# Designing a minibinder against CymR

The target is the bacterial HTH-type transcriptional regulator CymR: MKLSVKVDYACRVLAQIARQHGTNELAHVESLARDEAVPANYLAQILSELRDGGLINSRRGKQGGYTLARSPDEITLYDIVKLVEGEIIELNAESKGQSARRVQQVWREVRTELENKLRSYTLDQLAARSADEMYYI

The starting binder is: DIKEIIEELKDALKDLMWDFEDIMRERRKNKKDDDGEEDEFLELIYQILIRMIIEADILQKMLQ

All structures and effects described here come from computation, and none was measured experimentally.

## The target's 58–66 stretch and the contacts around E30

The first variant combines W18E, R28K and D57Y, and is predicted to bind much more weakly than the starting design, our initial baseline. It has no reliable modelled placement. Binder W18, on helix 1, normally lies across target S58–G61 and G64–Y66, while binder R28 and D57 form salt bridges with target D52 and R34. Trading that broad ring for a small charged group is a plausible cause, though the replacements cannot be separated.

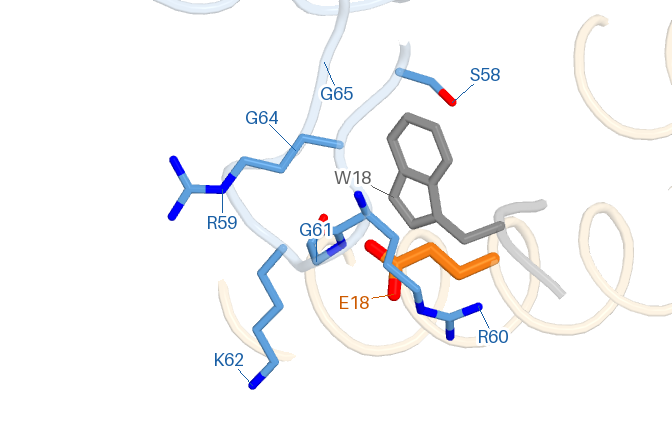
W18E laid onto the earlier design's pose by target S58–K62, G64 and G65, with the old side chain gray, the new one orange and target residues blue. In every panel, a dashed line is a polar contact in that particular model; the discussion ignores those that don't recur across predictions.

With K10Y, M17V and R25L, predicted binding is also far weaker. Binder Y10 still touches and hydrogen-bonds to target E30, but cannot supply lysine's salt bridge. V17 gives up a faint contact with target V29, and L25 removes a positive charge near target R51 without making a lasting contact. The lost charge pair may outweigh the small packing gains along binder helix 2.

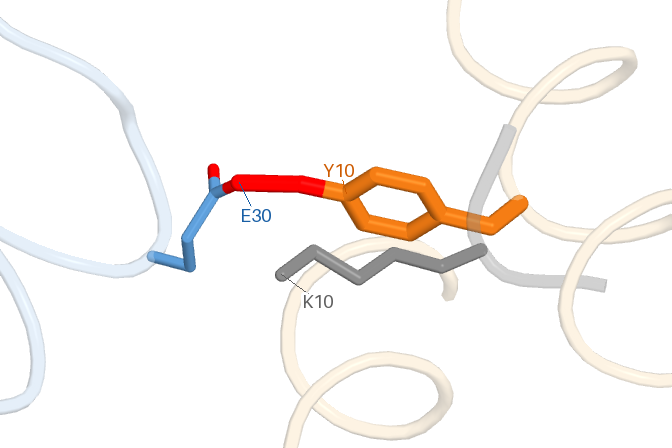
K10Y beside target E30.

Pairing R28Q with I50Y gives much weaker predicted binding, with no dependable docked structure. Glutamine cannot keep binder R28's salt bridge to target D52. On helix 2, tyrosine may be too bulky for the place where I50 meets target V29 and A44.

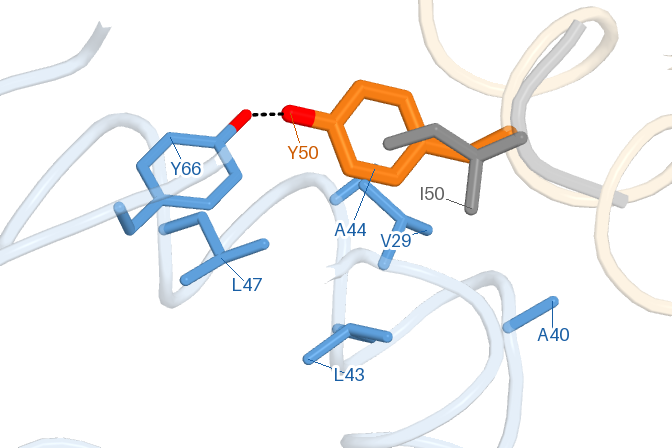
I50Y with target V29, A40, L43, A44, L47 and Y66.

A variant carrying K14I, D22W and D57N is likewise predicted to bind far more weakly. Its position on the target is uncertain, but the original residues suggest an explanation. Binder K14 pairs with target E30, D22 with target R60, and D57 with target R34, and every replacement removes the charge needed for that salt bridge.

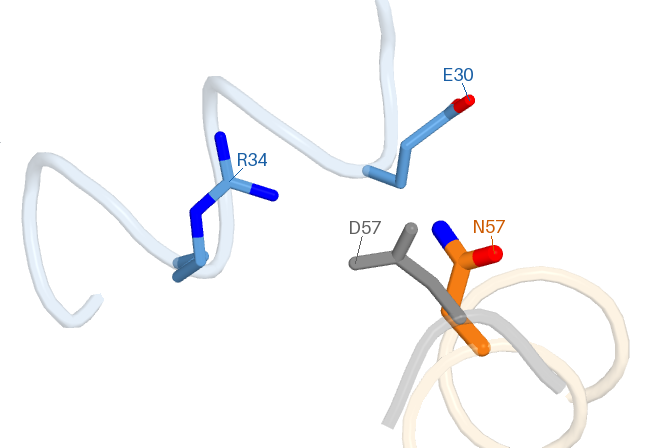
D57N near target E30 and R34.

## The target helix running from A40 to D52

K14R, Y46F and I53A together weaken predicted binding sharply. Binder R14 preserves the bridge to target E30 and adds contact with target H28. Without a hydroxyl, however, binder F46 loses the hydrogen bond to target Y66, and it leaves target A44 for target R51. The small A53 only grazes target V29 and E30, and helix 1 loses some contact with the target's G61–G64 loop. Those losses look more responsible than the arginine.

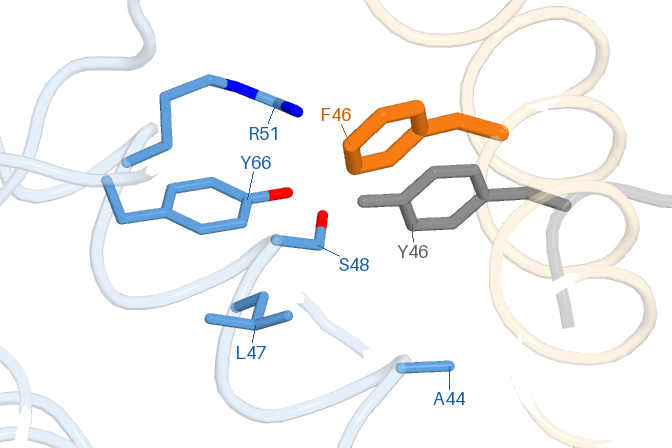
Y46F among target A44, L47, S48, R51 and Y66.

The variant with R25Q and Q47T is predicted to bind more tightly. Binder R25 held a positive charge near target R51, whereas neutral Q25 rests against it, and binder R28 no longer sits close to that arginine either. Binder T47 keeps the contact with target A44 and adds target N41. Less repulsion and a closer fit could each contribute. Both replacements enter the baseline.

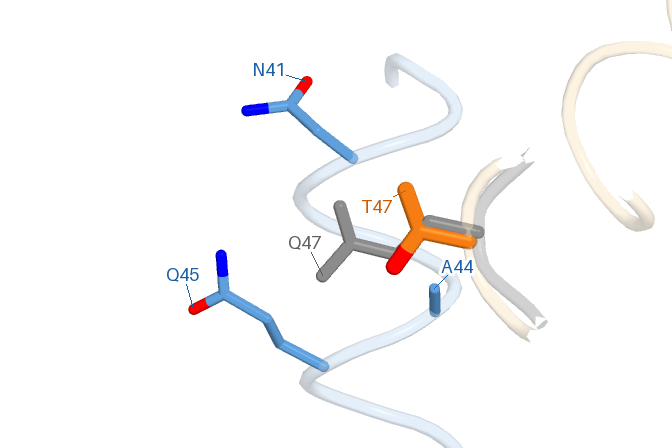
Q47T next to target N41, A44 and Q45.

Making R51M and I53L in the binder leads to weaker predicted binding. M51 touches target A40 just as the arginine did, while L53 keeps target V29 but loses target E30. Isoleucine's shape may fit better here, or removing a positive charge may matter, but the contacts cannot settle which.

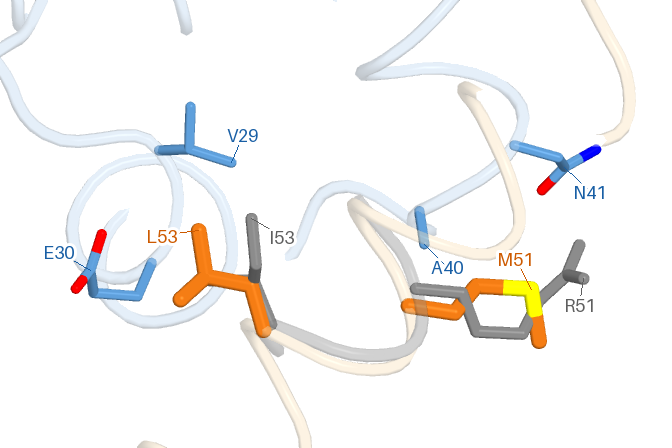
Binder I53L and R51M with target V29, E30, A40 and N41.

## Around target R51, S58 and Y66

K14Y, W18F and E21D leave predicted binding about the same. Binder Y14 exchanges the salt bridge to target E30 for hydrogen bonds and packing around target V29, E30 and G64. F18 covers less of the loop but keeps the backbone hydrogen bond to target R60. The shorter D21 retains its bridge to target R51 while trading target S58 and Y66 for S48. Gains and losses appear to balance, and the baseline stays.

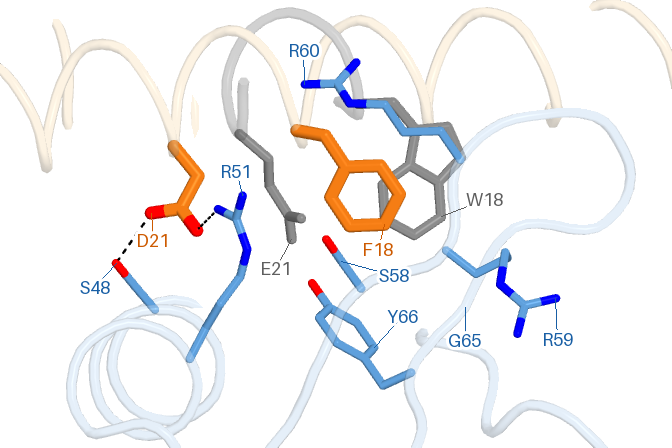
W18F and E21D with target S48, R51, S58–R60, G65 and Y66.

When E21D comes with Y46M, there is again little predicted change. Binder D21 holds only the salt bridge to target R51, and M46 loses the hydrogen bond to target Y66 and scarcely reaches target A44. The contacts do not explain why this costs so little, but the hydrogen bonds to target Y66 seem dispensable in this setting. Neither replacement is kept.

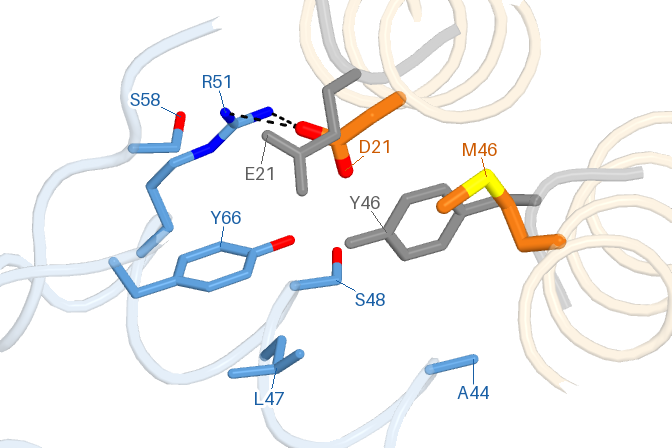
E21D and Y46M near target A44, L47, S48, R51, S58 and Y66.

Much weaker binding is predicted for K10W with I50F. Binder W10 touches target E30 without forming a salt bridge. F50 reaches target L43 and L47 but leaves A40, and binder T47 loses target A44. As with I50Y, a ring may be too large to let the helices settle together, although the missing charge at position 10 could equally be responsible.

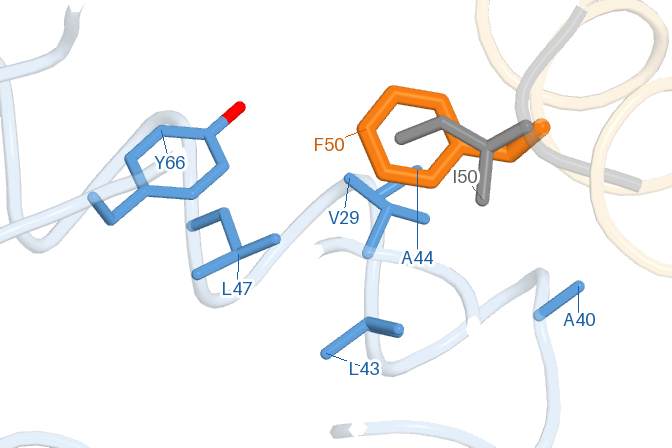
I50F among target V29, A40, L43, A44, L47 and Y66.

Combined with K61G, E21D is predicted to bind more weakly. Binder D21 keeps target R51 and S58 but loses Y66. G61 removes a positive charge near target R34, which sounds helpful, yet glycine also tends to destabilize helices. Since the earlier E21D variants held level, the glycine is the likelier cause.

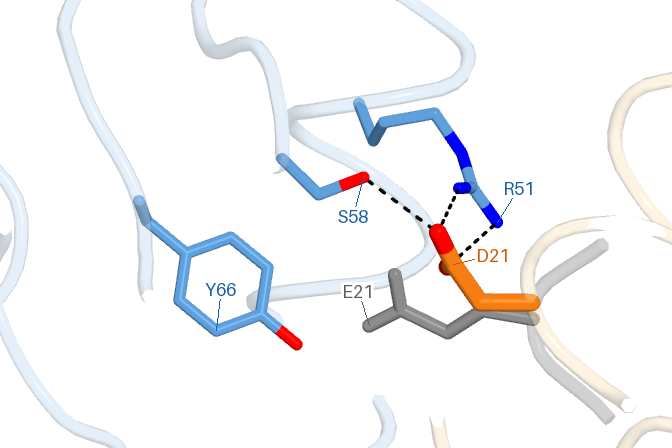
E21D with target R51, S58 and Y66.

D19N, Y46L and D57G also reduce predicted affinity. Binder N19 turns a salt bridge with target R60 into a hydrogen bond. L46 loses target Y66 and only brushes A44, while G57 abandons target E30 and R34. Given that Y46M was tolerated, the lost acids, or another glycine in helix 2, may matter more than the tyrosine.

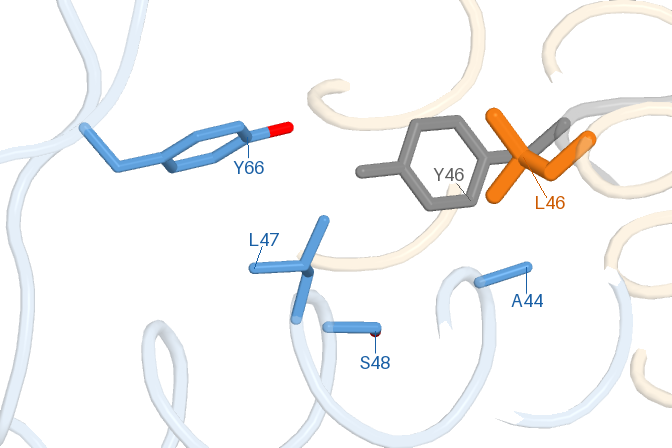
Y46L beside target A44, L47, S48 and Y66.

The E21Q and I54Q variant is expected to bind more weakly. Binder Q21 preserves the hydrogen bonds to target S58 and Y66 but loses the salt bridge to target R51, the reverse of the tolerated aspartate. This suggests that charge matters more than reach here. However, polar Q54 also loses contact with target A40, so the cost may be shared.

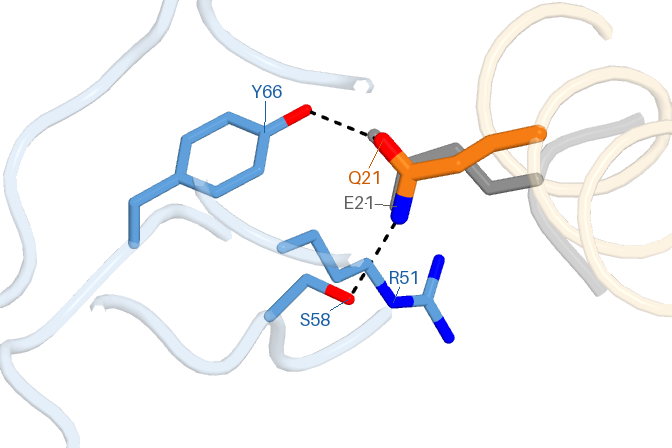
E21Q facing target R51, S58 and Y66.

## The patches at target R34, V29 and A44

Predicted binding falls steeply with D57K and K61P. Binder K57 still touches target E30, but puts a positive charge beside target R34, where aspartate made a salt bridge. P61 makes no lasting contact and probably distorts the end of helix 2, since proline lacks the backbone NH that a helix uses.

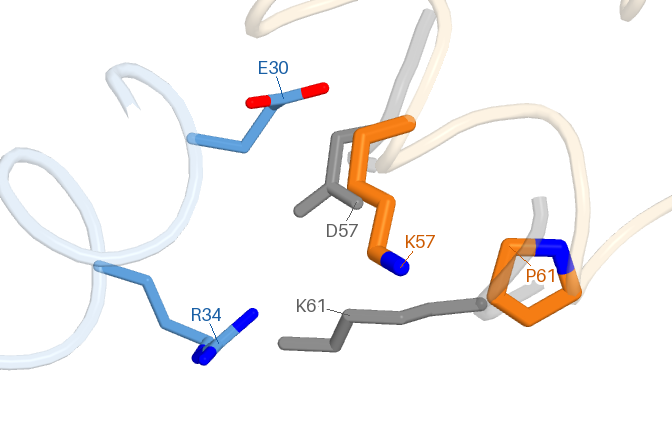
D57K and K61P near target E30 and R34.

M17Y with E21D is predicted to bind more weakly. Binder Y17 swaps methionine's contact with target V29 for a hydrogen bond to target Y66, and D21 keeps only its bridge to target R51. Meanwhile binder Y46 and T47 both lose target A44, and Y46 loses its bond to target Y66. The new ring may be displacing its neighbours, since E21D was tolerated in other combinations.

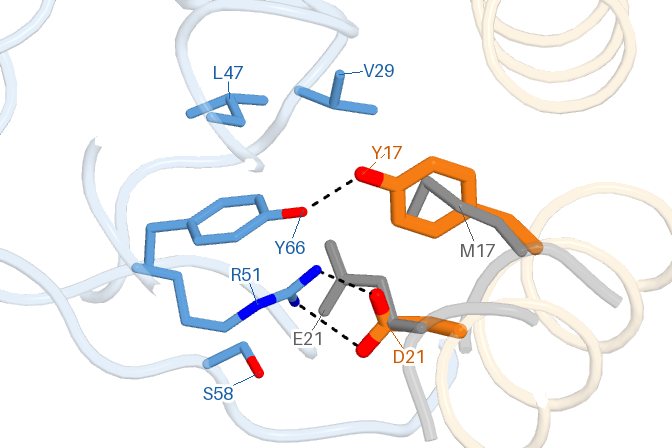
E21D and M17Y with target V29, L47, R51, S58 and Y66.

On its own, E43L is predicted to tighten binding. The binder's glutamate on helix 2 had no stable partner, whereas leucine lies against target A44 and Q45. The gain belongs to this one replacement, probably because it extends the nonpolar surface covering target A44. It joins the baseline.

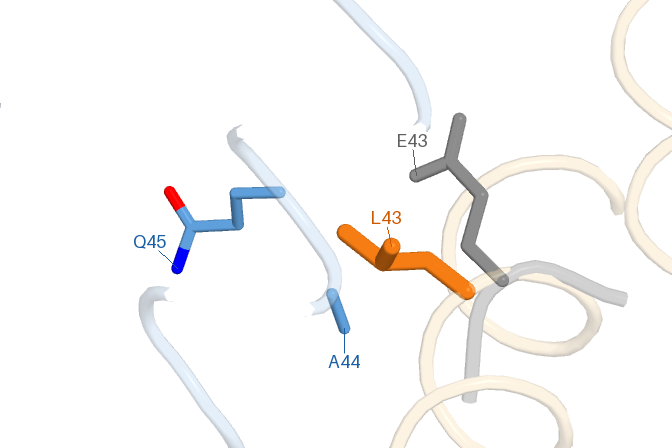
E43L beside target A44 and Q45.

## Both ends of the interface and the loop at target R60

Tighter binding is predicted for the combination of K14R, W18F and K61R. Binder R14 maintains the bridge to target E30. F18 keeps the loop contacts that tryptophan makes in this baseline and adds target Y66, while R61 now leans against target R34 despite their matching charges. Binder D11 and D15 gain hydrogen bonds to the backbone of target Q63 and G61, suggesting that helix 1 seats better. No replacement can claim the gain alone, as K14R and W18F each appeared earlier without an improvement. All three are carried forward.

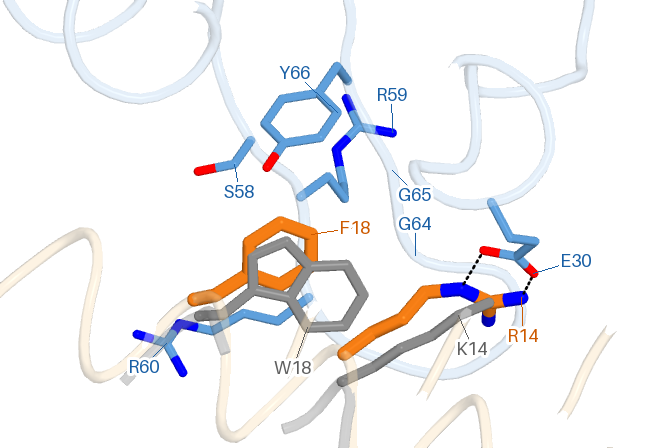
W18F and K14R with target E30, S58–R60 and G64–Y66.

L43Q with D57E is predicted to bind more weakly than this new baseline. Binder E57 keeps the same interactions as aspartate, including the bridge to target R34, but Q43 only skims target A44, Q45 and S48. Binder R28 and Y46 also lose hydrogen bonds to target S48 and Y66. The result fits a preference for leucine at 43, though the longer acid may contribute.

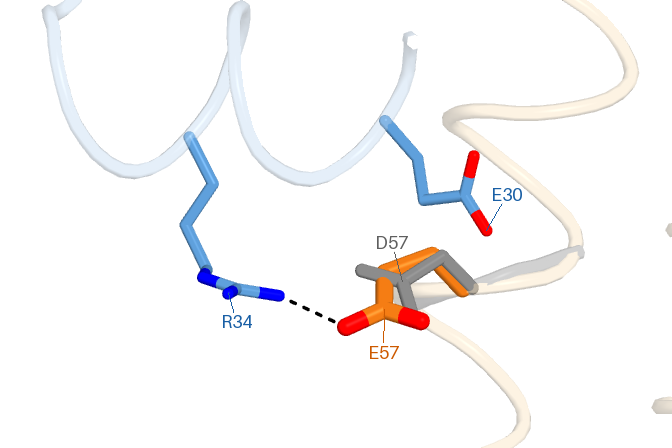
D57E between target E30 and R34.

Introducing D11E, F18P and R51K into the binder makes predicted binding far weaker, and no trustworthy complex emerges. D11 had contacted target K62 and Q63, and binder R51 had touched target A40, but both replacements preserve charge. Proline is the stronger suspect, because it removes the ring covering the target's 58–66 stretch and is likely to kink helix 1.

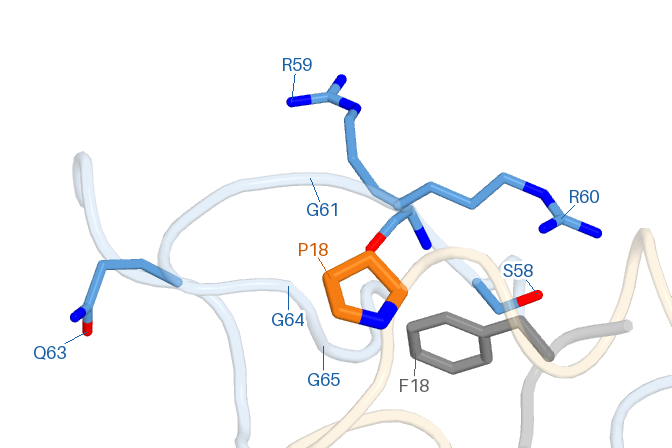
F18P laid onto the earlier design's pose by target S58–G61 and Q63–G65.

## What CymR wants from a binder

The best design carries K14R, W18F, R25Q, E43L, Q47T and K61R. It is predicted to bind much more tightly than the starting design, with a confidently modelled interface.

Its sequence is: DIKEIIEELKDALRDLMFDFEDIMQERRKNKKDDDGEEDEFLLLIYTILIRMIIEADILQRMLQ

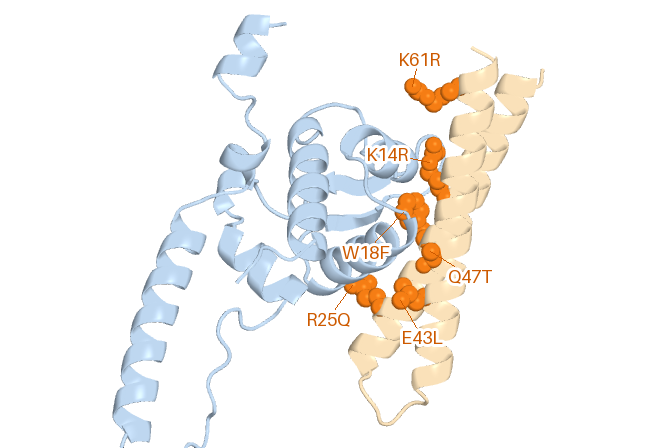
The final complex, with the target pale blue, the binder pale orange and side chains that differ from the start shown as orange spheres.

On binder helix 1, the predictions favor an aromatic residue at 18, phenylalanine or tryptophan, lying across the target's 58–66 stretch. Around it they favor complementary charges: bases at 10 and 14 for target E30, acids at 19 and 22 for target R60, an acid at 21 for target R51, and arginine at 28 for target D52. Neutral glutamine suits position 25, beside target R51. There is some latitude, since aspartate at 21 and tyrosine at 14 both appear in variants that hold level.

On helix 2, the favored surface is mostly nonpolar. Leucine at 43, tyrosine at 46, threonine at 47 and isoleucines at 50, 53 and 54 cover the patch around target V29, A33, A40 and A44. Aspartate at 57 pairs with target R34, and arginine is accommodated at 61.

The predictions argue against rings at 17 or 50, polar residues at 43 or 54, removing or reversing the charge at 57, and proline or glycine within either helix. Only E43L was tested alone, so the other preferences are inferences from replacements made together.